# A nanobody against a PqqD family protein, edit by edit

The surface this nanobody covers on its target, a PqqD family protein from Thermodesulfobacteriota, is mostly helical. Its main helix presents both charged and hydrophobic side chains, and it is bordered by neighbouring helices, a short stretch of strand and several loops, one near the amino terminus.

Target sequence: MLFRKKTPATPSPQDRRHALACIPVRNPEVEDEMQENGELRLSWPVEVRPWFQGVFKRFSLQQNAVITRKLQLDILGMTVWKLVDGEKSVGEIVTAFQELYQLEQREAEIAVTSFFKELGRRGLVAMRSPGE

Starting nanobody: EVQLVESGGGVVQPGGSLRLSCAASGSISNFVLMYWYRQAAGIERELIATIDSYDITEYVDSVKGRFTISRDNSENTMYLQMNSLRAEDTGLYYCAAFDVRGLSFWRYWGQGTLVTVSS

Predicted complex (target, then binder):
Amino acid sequence: MLFRKKTPATPSPQDRRHALACIPVRNPEVEDEMQENGELRLSWPVEVRPWFQGVFKRFSLQQNAVITRKLQLDILGMTVWKLVDGEKSVGEIVTAFQELYQLEQREAEIAVTSFFKELGRRGLVAMRSPGE
Amino acid sequence: EVQLVESGGGVVQPGGSLRLSCAASGSISNFVLMYWYRQAAGIERELIATIDSYDITEYVDSVKGRFTISRDNSENTMYLQMNSLRAEDTGLYYCAAFDVRGLSFWRYWGQGTLVTVSS
């Protein structure tokens, strides 16, 4: 190791360019449902490690439990989610979002990439590398 | 909720200098972007300088080399040092901040401070 890794790394211009060229793809197990208040609810299954050491030990579960996670998207999140079609790059989505909300380029880029990091952490999207 | 208040505007002769301050009512260390706009009479508001959470700065060409954006997290204040001022720099100067949390974003604006460059 030439140097100790720091938790927050300053993004290089090449890292930024690569991230903008990636293509987000939705998790196919996600279901969406429009709510009465105009917001979009996402639902998807996740595996969790059963906690049965003291609460449900009589059930003798031998496998991970599957639960349904839910996430409610407001209008901003719904807009980004609707732009994910498996064909548009992150950069193209940034441009569309910027125009819709009259954001500065840097604002739209930060908002959209932060949104995709959050969706990625939850398993709702994955990134396909450019130049396949 | 964060409030931004600009100060330091005033009247100055061409070639002079001013330092604008943007004081925040809360911590600025977590804002992903802070920036200055200016607006001259009859013209659209113009983004002139930005500083991100890594202290990387950008400037519009018309101010590059003359203006310097900076921030002091311990004082919760952002600054714009304006040197070699010109008549065309006259206008209302706004500070702004942008924050992103989870699936939402917020933009905060100051009310502006007036800069007049005239002989």
């Amino acid at each position: 190791m030439l140097f100790r890794k720091k938790t927050p790394a300053t993004p290089s211009p090449q890292d930024r360019r690569h991230a903008l060229a990636c293509i987000p793809v939705r998790n196919p197990e996600v279901e969406d449902e429009m709510q009465e208040n105009g917001e979009l609810r996402l639902s998807w299954p996740v595996e969790v490690r059963p906690w049965f050491q003291g609460v449900f030990k009589r059930f003798s579960l031998q496998q991970n439990a599957v639960i349904t996670r839910k996430l409610q998207l407001d209008i901003l999140g719904m807009t980004v989610w609707k732009l994910v079609d498996g064909e548009k790059s992150v950069g193209e989505i940034v441009t569309a979002f910027q125009e819709l909300y009259q954001l500065e380029q840097r604002e739209a880029e930060i908002a959209v990439t932060s949104f995709f990091k959050e969706l990625g952490r939850r398993g709702l999207v994955a990134m396909r590398s450019p130049g396949e | 909720e964060v409030q931004l208040v600009e100060s330091g505007g005033g009247v100055v002769q061409p070639g002079g200098s001013l330092r604008l301050s943007c004081a925040a009512s809360g911590s600025i260390s977590n804002f992903v972007l802070m920036y200055w706009y200016r607006q001259a009479a009859g013209i659209e508001r113009e983004l002139i300088a930005t500083i991100d959470s890594y202290d990387i700065t950008e400037y519009v060409d018309s101010v590059k080399g003359r203006f310097t954006i900076s921030r002091d997290n311990s004082e919760n204040t952002m600054y714009l040092q304006m040197n070699s001022l010109r008549a065309e720099d006259t206008g209302l100067y706004y500070c702004a901040a942008f924050d992103v949390r989870g699936l939402s974003f917020w933009r905060y604006w100051g009310q502006g401070t007036l800069v007049t460059v005239s002989s």

All structures and binding outcomes here are computed, not measured. Residues are numbered sequentially along each chain, not by an antibody scheme. Each trial edits the best design so far, called the reference, and is compared with it.

## Trial 1: leucine 103 to glutamate, arginine 107 to lysine

Together, these edits make predicted binding far weaker. In the reference, binder Leu103 in CDR3 rests against target Leu71, Phe115 and Glu118, while binder Arg107 forms a salt bridge with target Glu107. The variant cannot be placed reliably on the target. A carboxylate is plausibly unwelcome among hydrophobic groups and beside another glutamate, but lysine's shorter reach may also matter. Neither edit is kept.

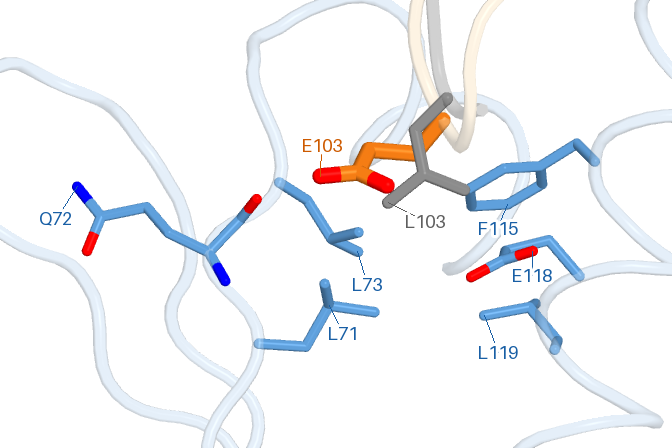
Leucine 103 to glutamate near target Leu71, Phe115 and Glu118, with the old side chain gray, the new one orange and target residues blue. Dashes in these pictures mark polar contacts in a single prediction; the text counts only contacts that most of the models share.

## Trial 2: glutamate 58 to aspartate, phenylalanine 105 to tyrosine

Applied to this binder, the pair is predicted to be about neutral. Binder position 58 in CDR2 makes no lasting contact with either side chain. At position 105, tyrosine retains phenylalanine's contacts with target Leu76, Phe97 and Leu103 but gives up Ala111. Elsewhere, binder Tyr35 gains packing against target Glu107, and binder Leu103 leaves target Leu71. The reference stands.

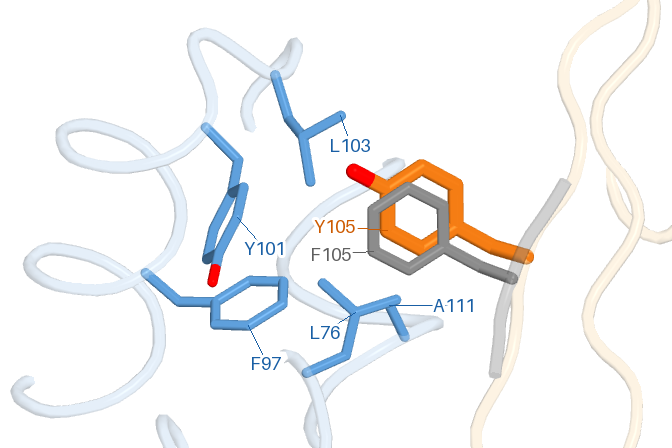
Phenylalanine 105 to tyrosine among target Leu76, Phe97, Tyr101, Leu103 and Ala111.

## Trial 3: leucine 33 to glutamate, phenylalanine 105 to valine

With these two edits, modelled binding drops steeply. Binder Leu33 in CDR1 normally lies on target Arg106 and Ile110, and binder Phe105 sits in the hydrophobic patch around target Phe97. No dependable complex emerges for the variant. Valine may be too small for that patch, and glutamate too polar for Ile110, but the trial cannot separate the two. Both edits are dropped.

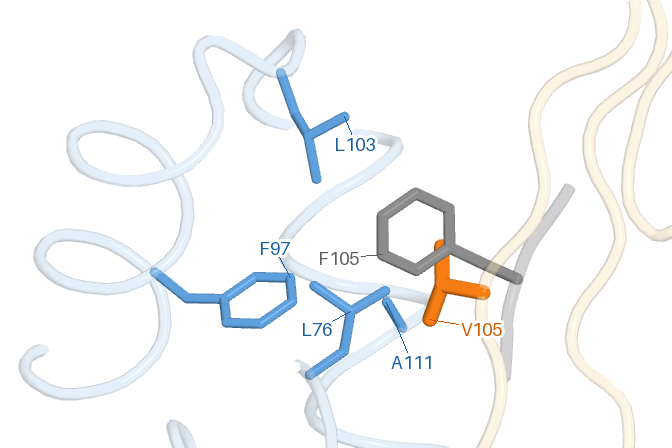
Phenylalanine 105 to valine beside target Leu76, Phe97, Leu103 and Ala111.

## Trial 4: phenylalanine 105 to tyrosine

For this edit alone, the computed verdict is neutral. The binder's ring again meets target Leu76, Phe97 and Leu103 and loses Ala111. The patch appears to accept either aromatic side chain, with little regard for the hydroxyl. The starting design remains the reference.

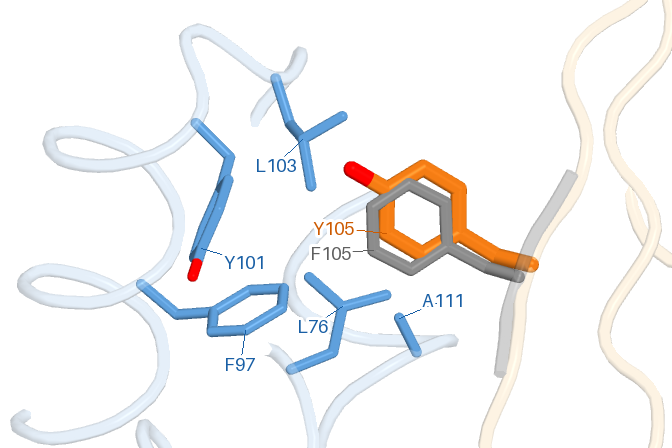
Phenylalanine 105 to tyrosine, with target Leu76, Phe97, Tyr101, Leu103 and Ala111.

## Trial 5: serine 104 to arginine

Against the target, the arginine form is predicted to perform better than the reference. Binder Ser104 hydrogen-bonds to target Asp74, whereas arginine forms a salt bridge with it. Adding charge attraction to an existing polar contact is the likely benefit. Nearby, binder Leu103 trades target Leu71 for Leu119, and binder Arg107 gains contact with the target's own Leu103. Arg104 is carried forward.

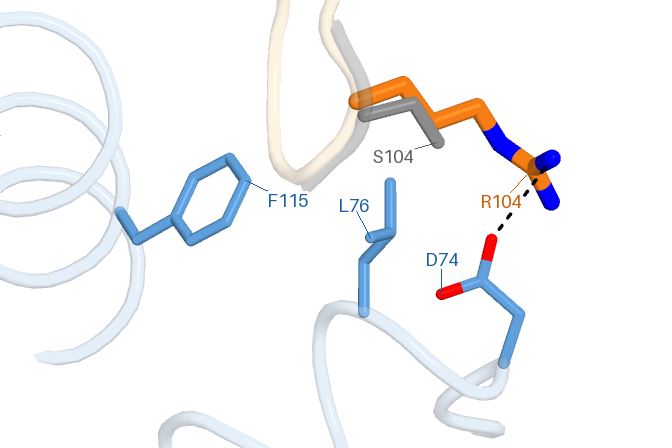
Serine 104 to arginine near target Asp74, Leu76 and Phe115.

## Trial 6: glycine 102 to tyrosine

This edit makes essentially no difference to predicted binding. Binder Gly102 only grazes target Ser114, Phe115 and Glu118. Tyrosine leans on Glu118, and the nanobody shifts position: binder Leu103 moves from target Glu118 and Leu119 to Leu76, Val80 and Phe97, while binder Phe98 loses target Ala111. The gains and losses seem to cancel, and glycine stays.

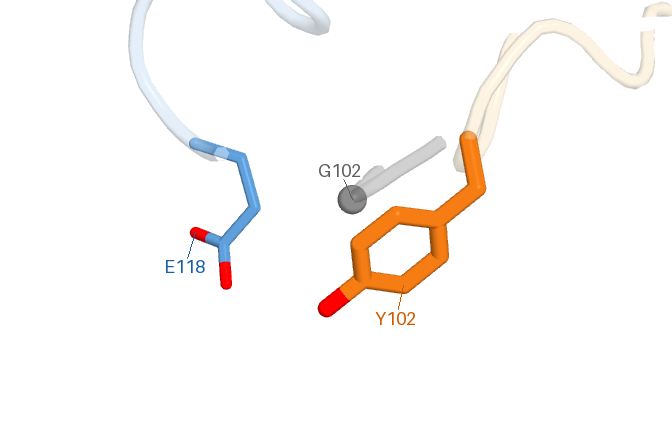
Glycine 102 to tyrosine beside target Glu118.

## Trial 7: leucine 33 to isoleucine, tyrosine 54 to arginine

These edits are predicted to be highly detrimental. In the reference, binder Leu33 contacts target Arg106 and Ile110, and binder Tyr54 in CDR2 lies against target Thr10 and Pro11. The variant's placement is too uncertain to give new contacts. Isoleucine branches closer to the backbone and may fit poorly, or arginine may be a poor match for that uncharged stretch of loop. Neither is retained.

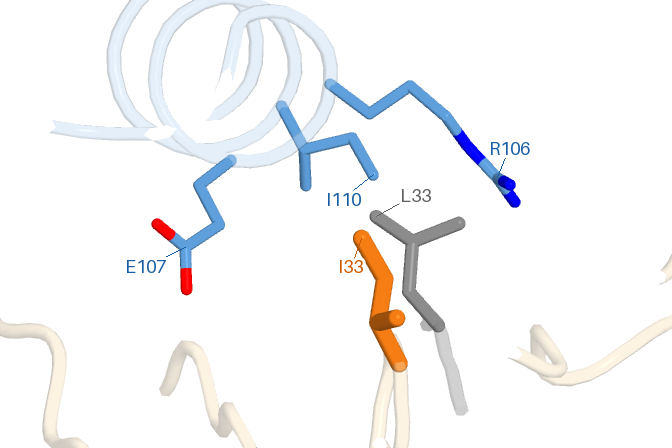
Leucine 33 to isoleucine near target Arg106, Glu107 and Ile110.

## Trial 8: leucine 103 to phenylalanine, phenylalanine 105 to tyrosine

With both edits in place, modelled binding rises. Binder Phe103 keeps leucine's contacts with target Phe115, Glu118 and Leu119 and adds Leu71, Leu73 and Gly77. The larger ring seems to span a hydrophobic surface running from helix to strand. Binder Tyr105 keeps the same partners as before and is neutral alone in trial 4, which suggests that position 103 supplies the gain. Both edits enter the reference.

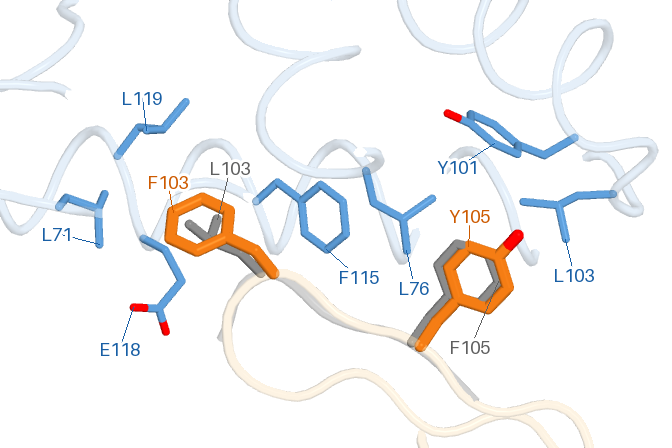
Leucine 103 to phenylalanine and phenylalanine 105 to tyrosine, with target Leu71, Leu76, Leu103, Phe115 and Leu119.

## Trial 9: tyrosine 35 to isoleucine

The predicted verdict on this edit is a large loss. Binder Tyr35 hydrogen-bonds to target Glu107. Isoleucine still touches that glutamate but has no side-chain donor for it, and binder Arg107 also loses contact with target Leu103. Covering a carboxylate while removing one of its polar partners is generally costly, which probably explains the result. Tyr35 stays.

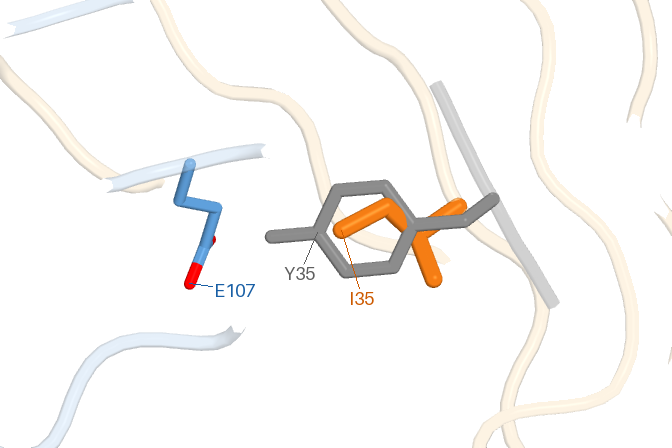
Tyrosine 35 to isoleucine beside target Glu107.

## Trial 10: valine 32 to aspartate

The aspartate form is expected to bind better than the reference. Binder position 32 in CDR1 rests on target Ile110 both before and after, and binder Val100 now reaches Ile110 too. The aspartate shows no new salt bridge or hydrogen bond, so the contacts do not clearly explain the improvement. Asp32 is carried forward.

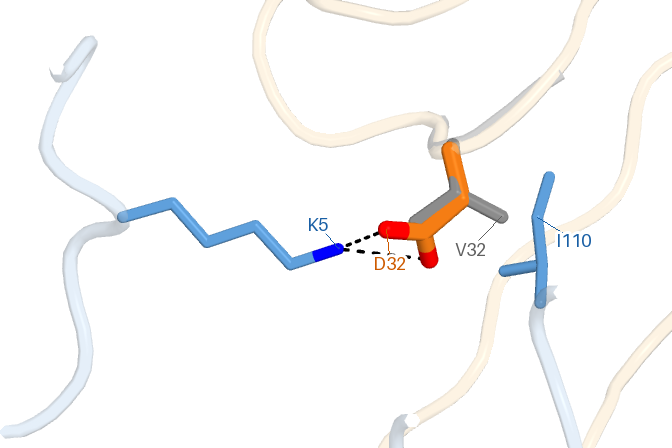
Valine 32 to aspartate, with target Lys5 and Ile110.

## Trial 11: phenylalanine 98 to asparagine

This edit makes computed binding much weaker. Binder Phe98 in CDR3 covers target Glu107, Ile110 and Ala111 in the middle of the main helix. With asparagine, no trustworthy binding arrangement appears. A small polar amide presumably cannot replace the ring's broad nonpolar face. The reference keeps Phe98.

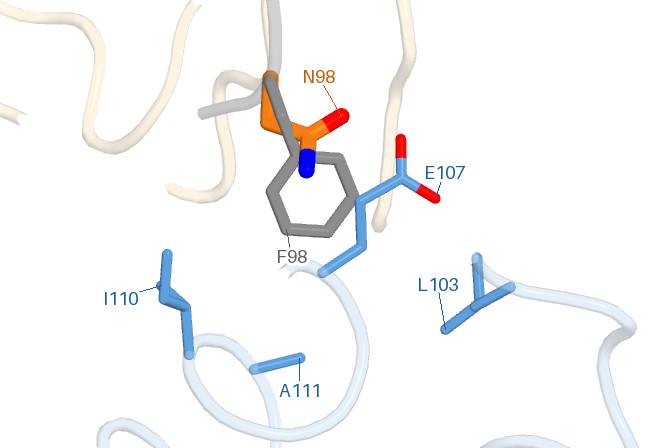
Phenylalanine 98 to asparagine, laid onto the reference pose, with target Leu103, Glu107, Ile110 and Ala111.

## Trial 12: phenylalanine 103 to leucine

Applied to this binder, the return to leucine is predicted to be detrimental. Leucine holds on to target Phe115 and Glu118 but loses Leu71, Leu73, Gly77 and Leu119. Because binder Tyr105 is unchanged, this trial isolates position 103 and supports the inference that the ring's wider coverage drives the gain in trial 8. Phe103 remains.

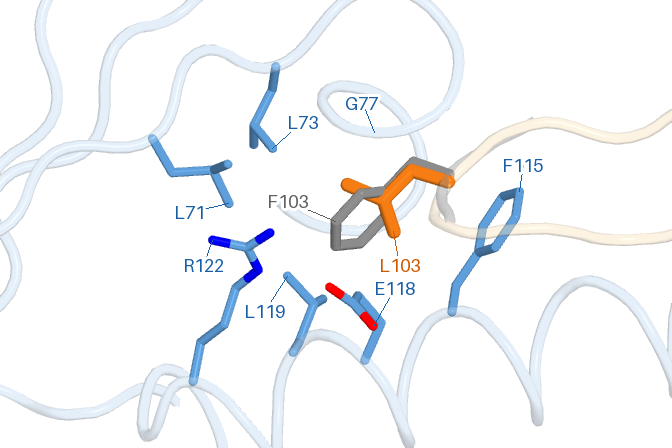
Phenylalanine 103 to leucine among target Leu71, Leu73, Gly77, Phe115, Glu118 and Leu119.

## Trial 13: leucine 33 to histidine

With histidine here, modelled binding falls sharply. Binder Leu33 sits against target Arg106 and Ile110, whereas the variant finds no convincing position on the target. A flat, polar ring may match this spot poorly. The glutamate and isoleucine variants are also consistent with a need for both leucine's shape and its hydrophobicity, though each carries a second edit. Leu33 is kept.

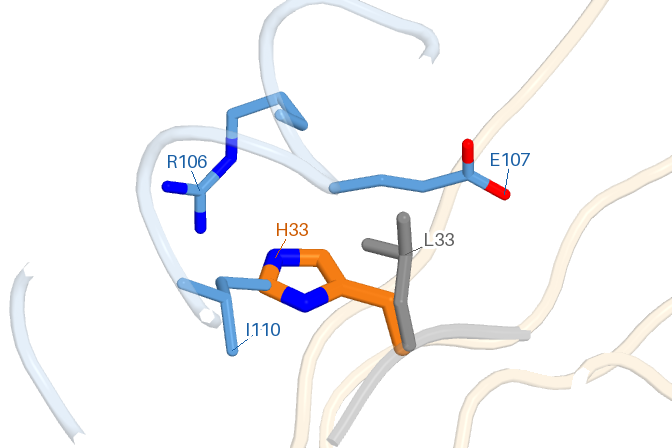
Leucine 33 to histidine, laid onto the reference pose, with target Arg106, Glu107 and Ile110.

## Trial 14: tyrosine 54 to asparagine

The asparagine form is predicted to perform on a par with the reference. Binder Tyr54 lies against target Thr10 and Pro11, which asparagine merely brushes. This loop contact apparently contributes little, in contrast to the helix contact of binder Phe98, where asparagine also replaces a ring. The reference is unchanged.

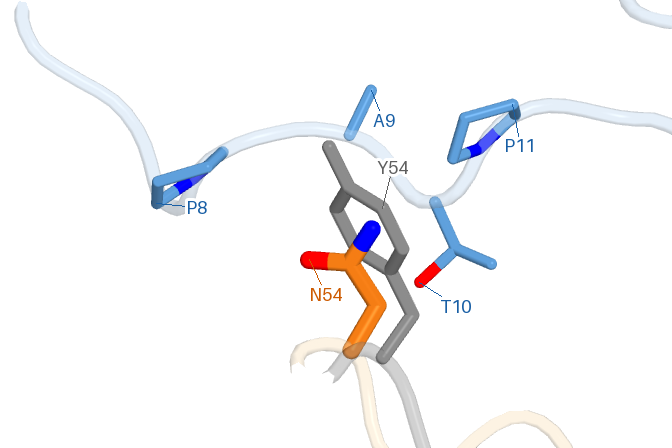
Tyrosine 54 to asparagine beside target Pro8, Ala9, Thr10 and Pro11.

## Trial 15: valine 100 to proline, phenylalanine 103 to methionine

Together, these edits make predicted binding far weaker. Binder Val100 lies along target Ile110, Ala111, Ser114 and Phe115, and binder Phe103 spans the patch between target Leu71 and Leu119. The variant yields no reliable complex. Proline may distort the CDR3 backbone, and flexible methionine may pack less well than the ring; either or both could be responsible. Neither edit is adopted.

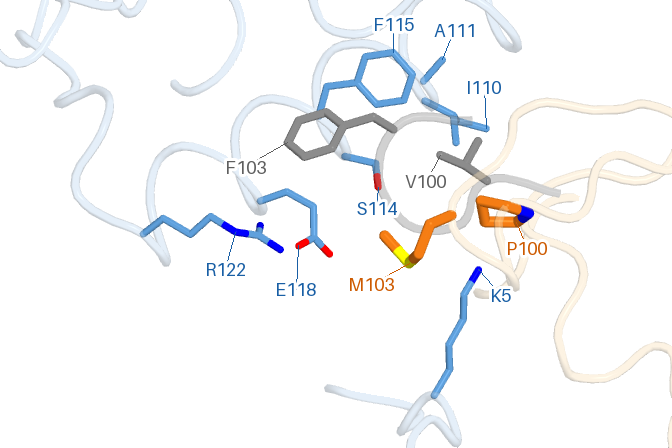
Valine 100 to proline and phenylalanine 103 to methionine, laid onto the reference pose, with target Ile110, Ala111, Ser114, Phe115 and Glu118.

## The best design and what the target favors

The best design carries valine 32 to aspartate, leucine 103 to phenylalanine, serine 104 to arginine and phenylalanine 105 to tyrosine. It is predicted to bind far better than the start, and its interface is modelled with confidence.

Final nanobody: EVQLVESGGGVVQPGGSLRLSCAASGSISNFDLMYWYRQAAGIERELIATIDSYDITEYVDSVKGRFTISRDNSENTMYLQMNSLRAEDTGLYYCAAFDVRGFRYWRYWGQGTLVTVSS

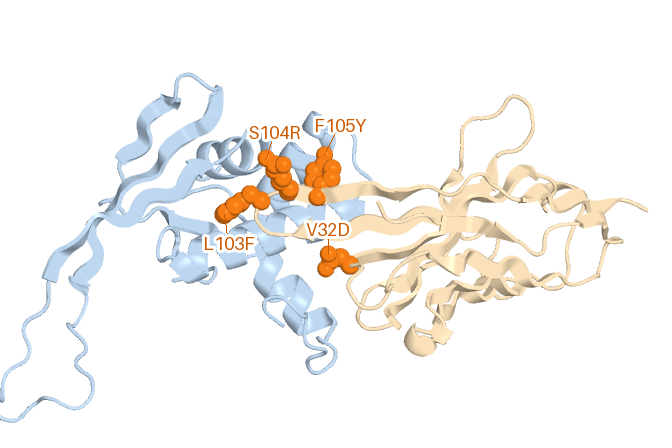
The whole final complex, with the target pale blue, the binder pale orange and side chains that differ from the start as orange spheres.

The predictions favor a binder with a well-fitted hydrophobic centre: Leu33 and Phe98 against the main helix, phenylalanine over leucine at position 103, and either phenylalanine or tyrosine at 105. Binder Val100 also lines the helix, although it is never edited alone.

Around that centre, they favor polar partners for the target's acidic residues, with binder Tyr35 hydrogen-bonded to target Glu107 and binder Arg104 paired with target Asp74. The model also links binder Arg107 to target Glu107, binder Asp52 to target Arg106 and binder Tyr37 to target Glu104, but no trial isolates these. Aspartate is preferred to valine at binder position 32 for unclear reasons, while Asn54, Asp58 and Tyr102 appear tolerated without benefit.

The predictions argue against a small polar residue at binder position 98, histidine at 33 and loss of the hydrogen bond at 35. On the less direct evidence of paired edits, they also counsel caution with a negative charge at 33 or 103, a small side chain at 105 and proline at 100.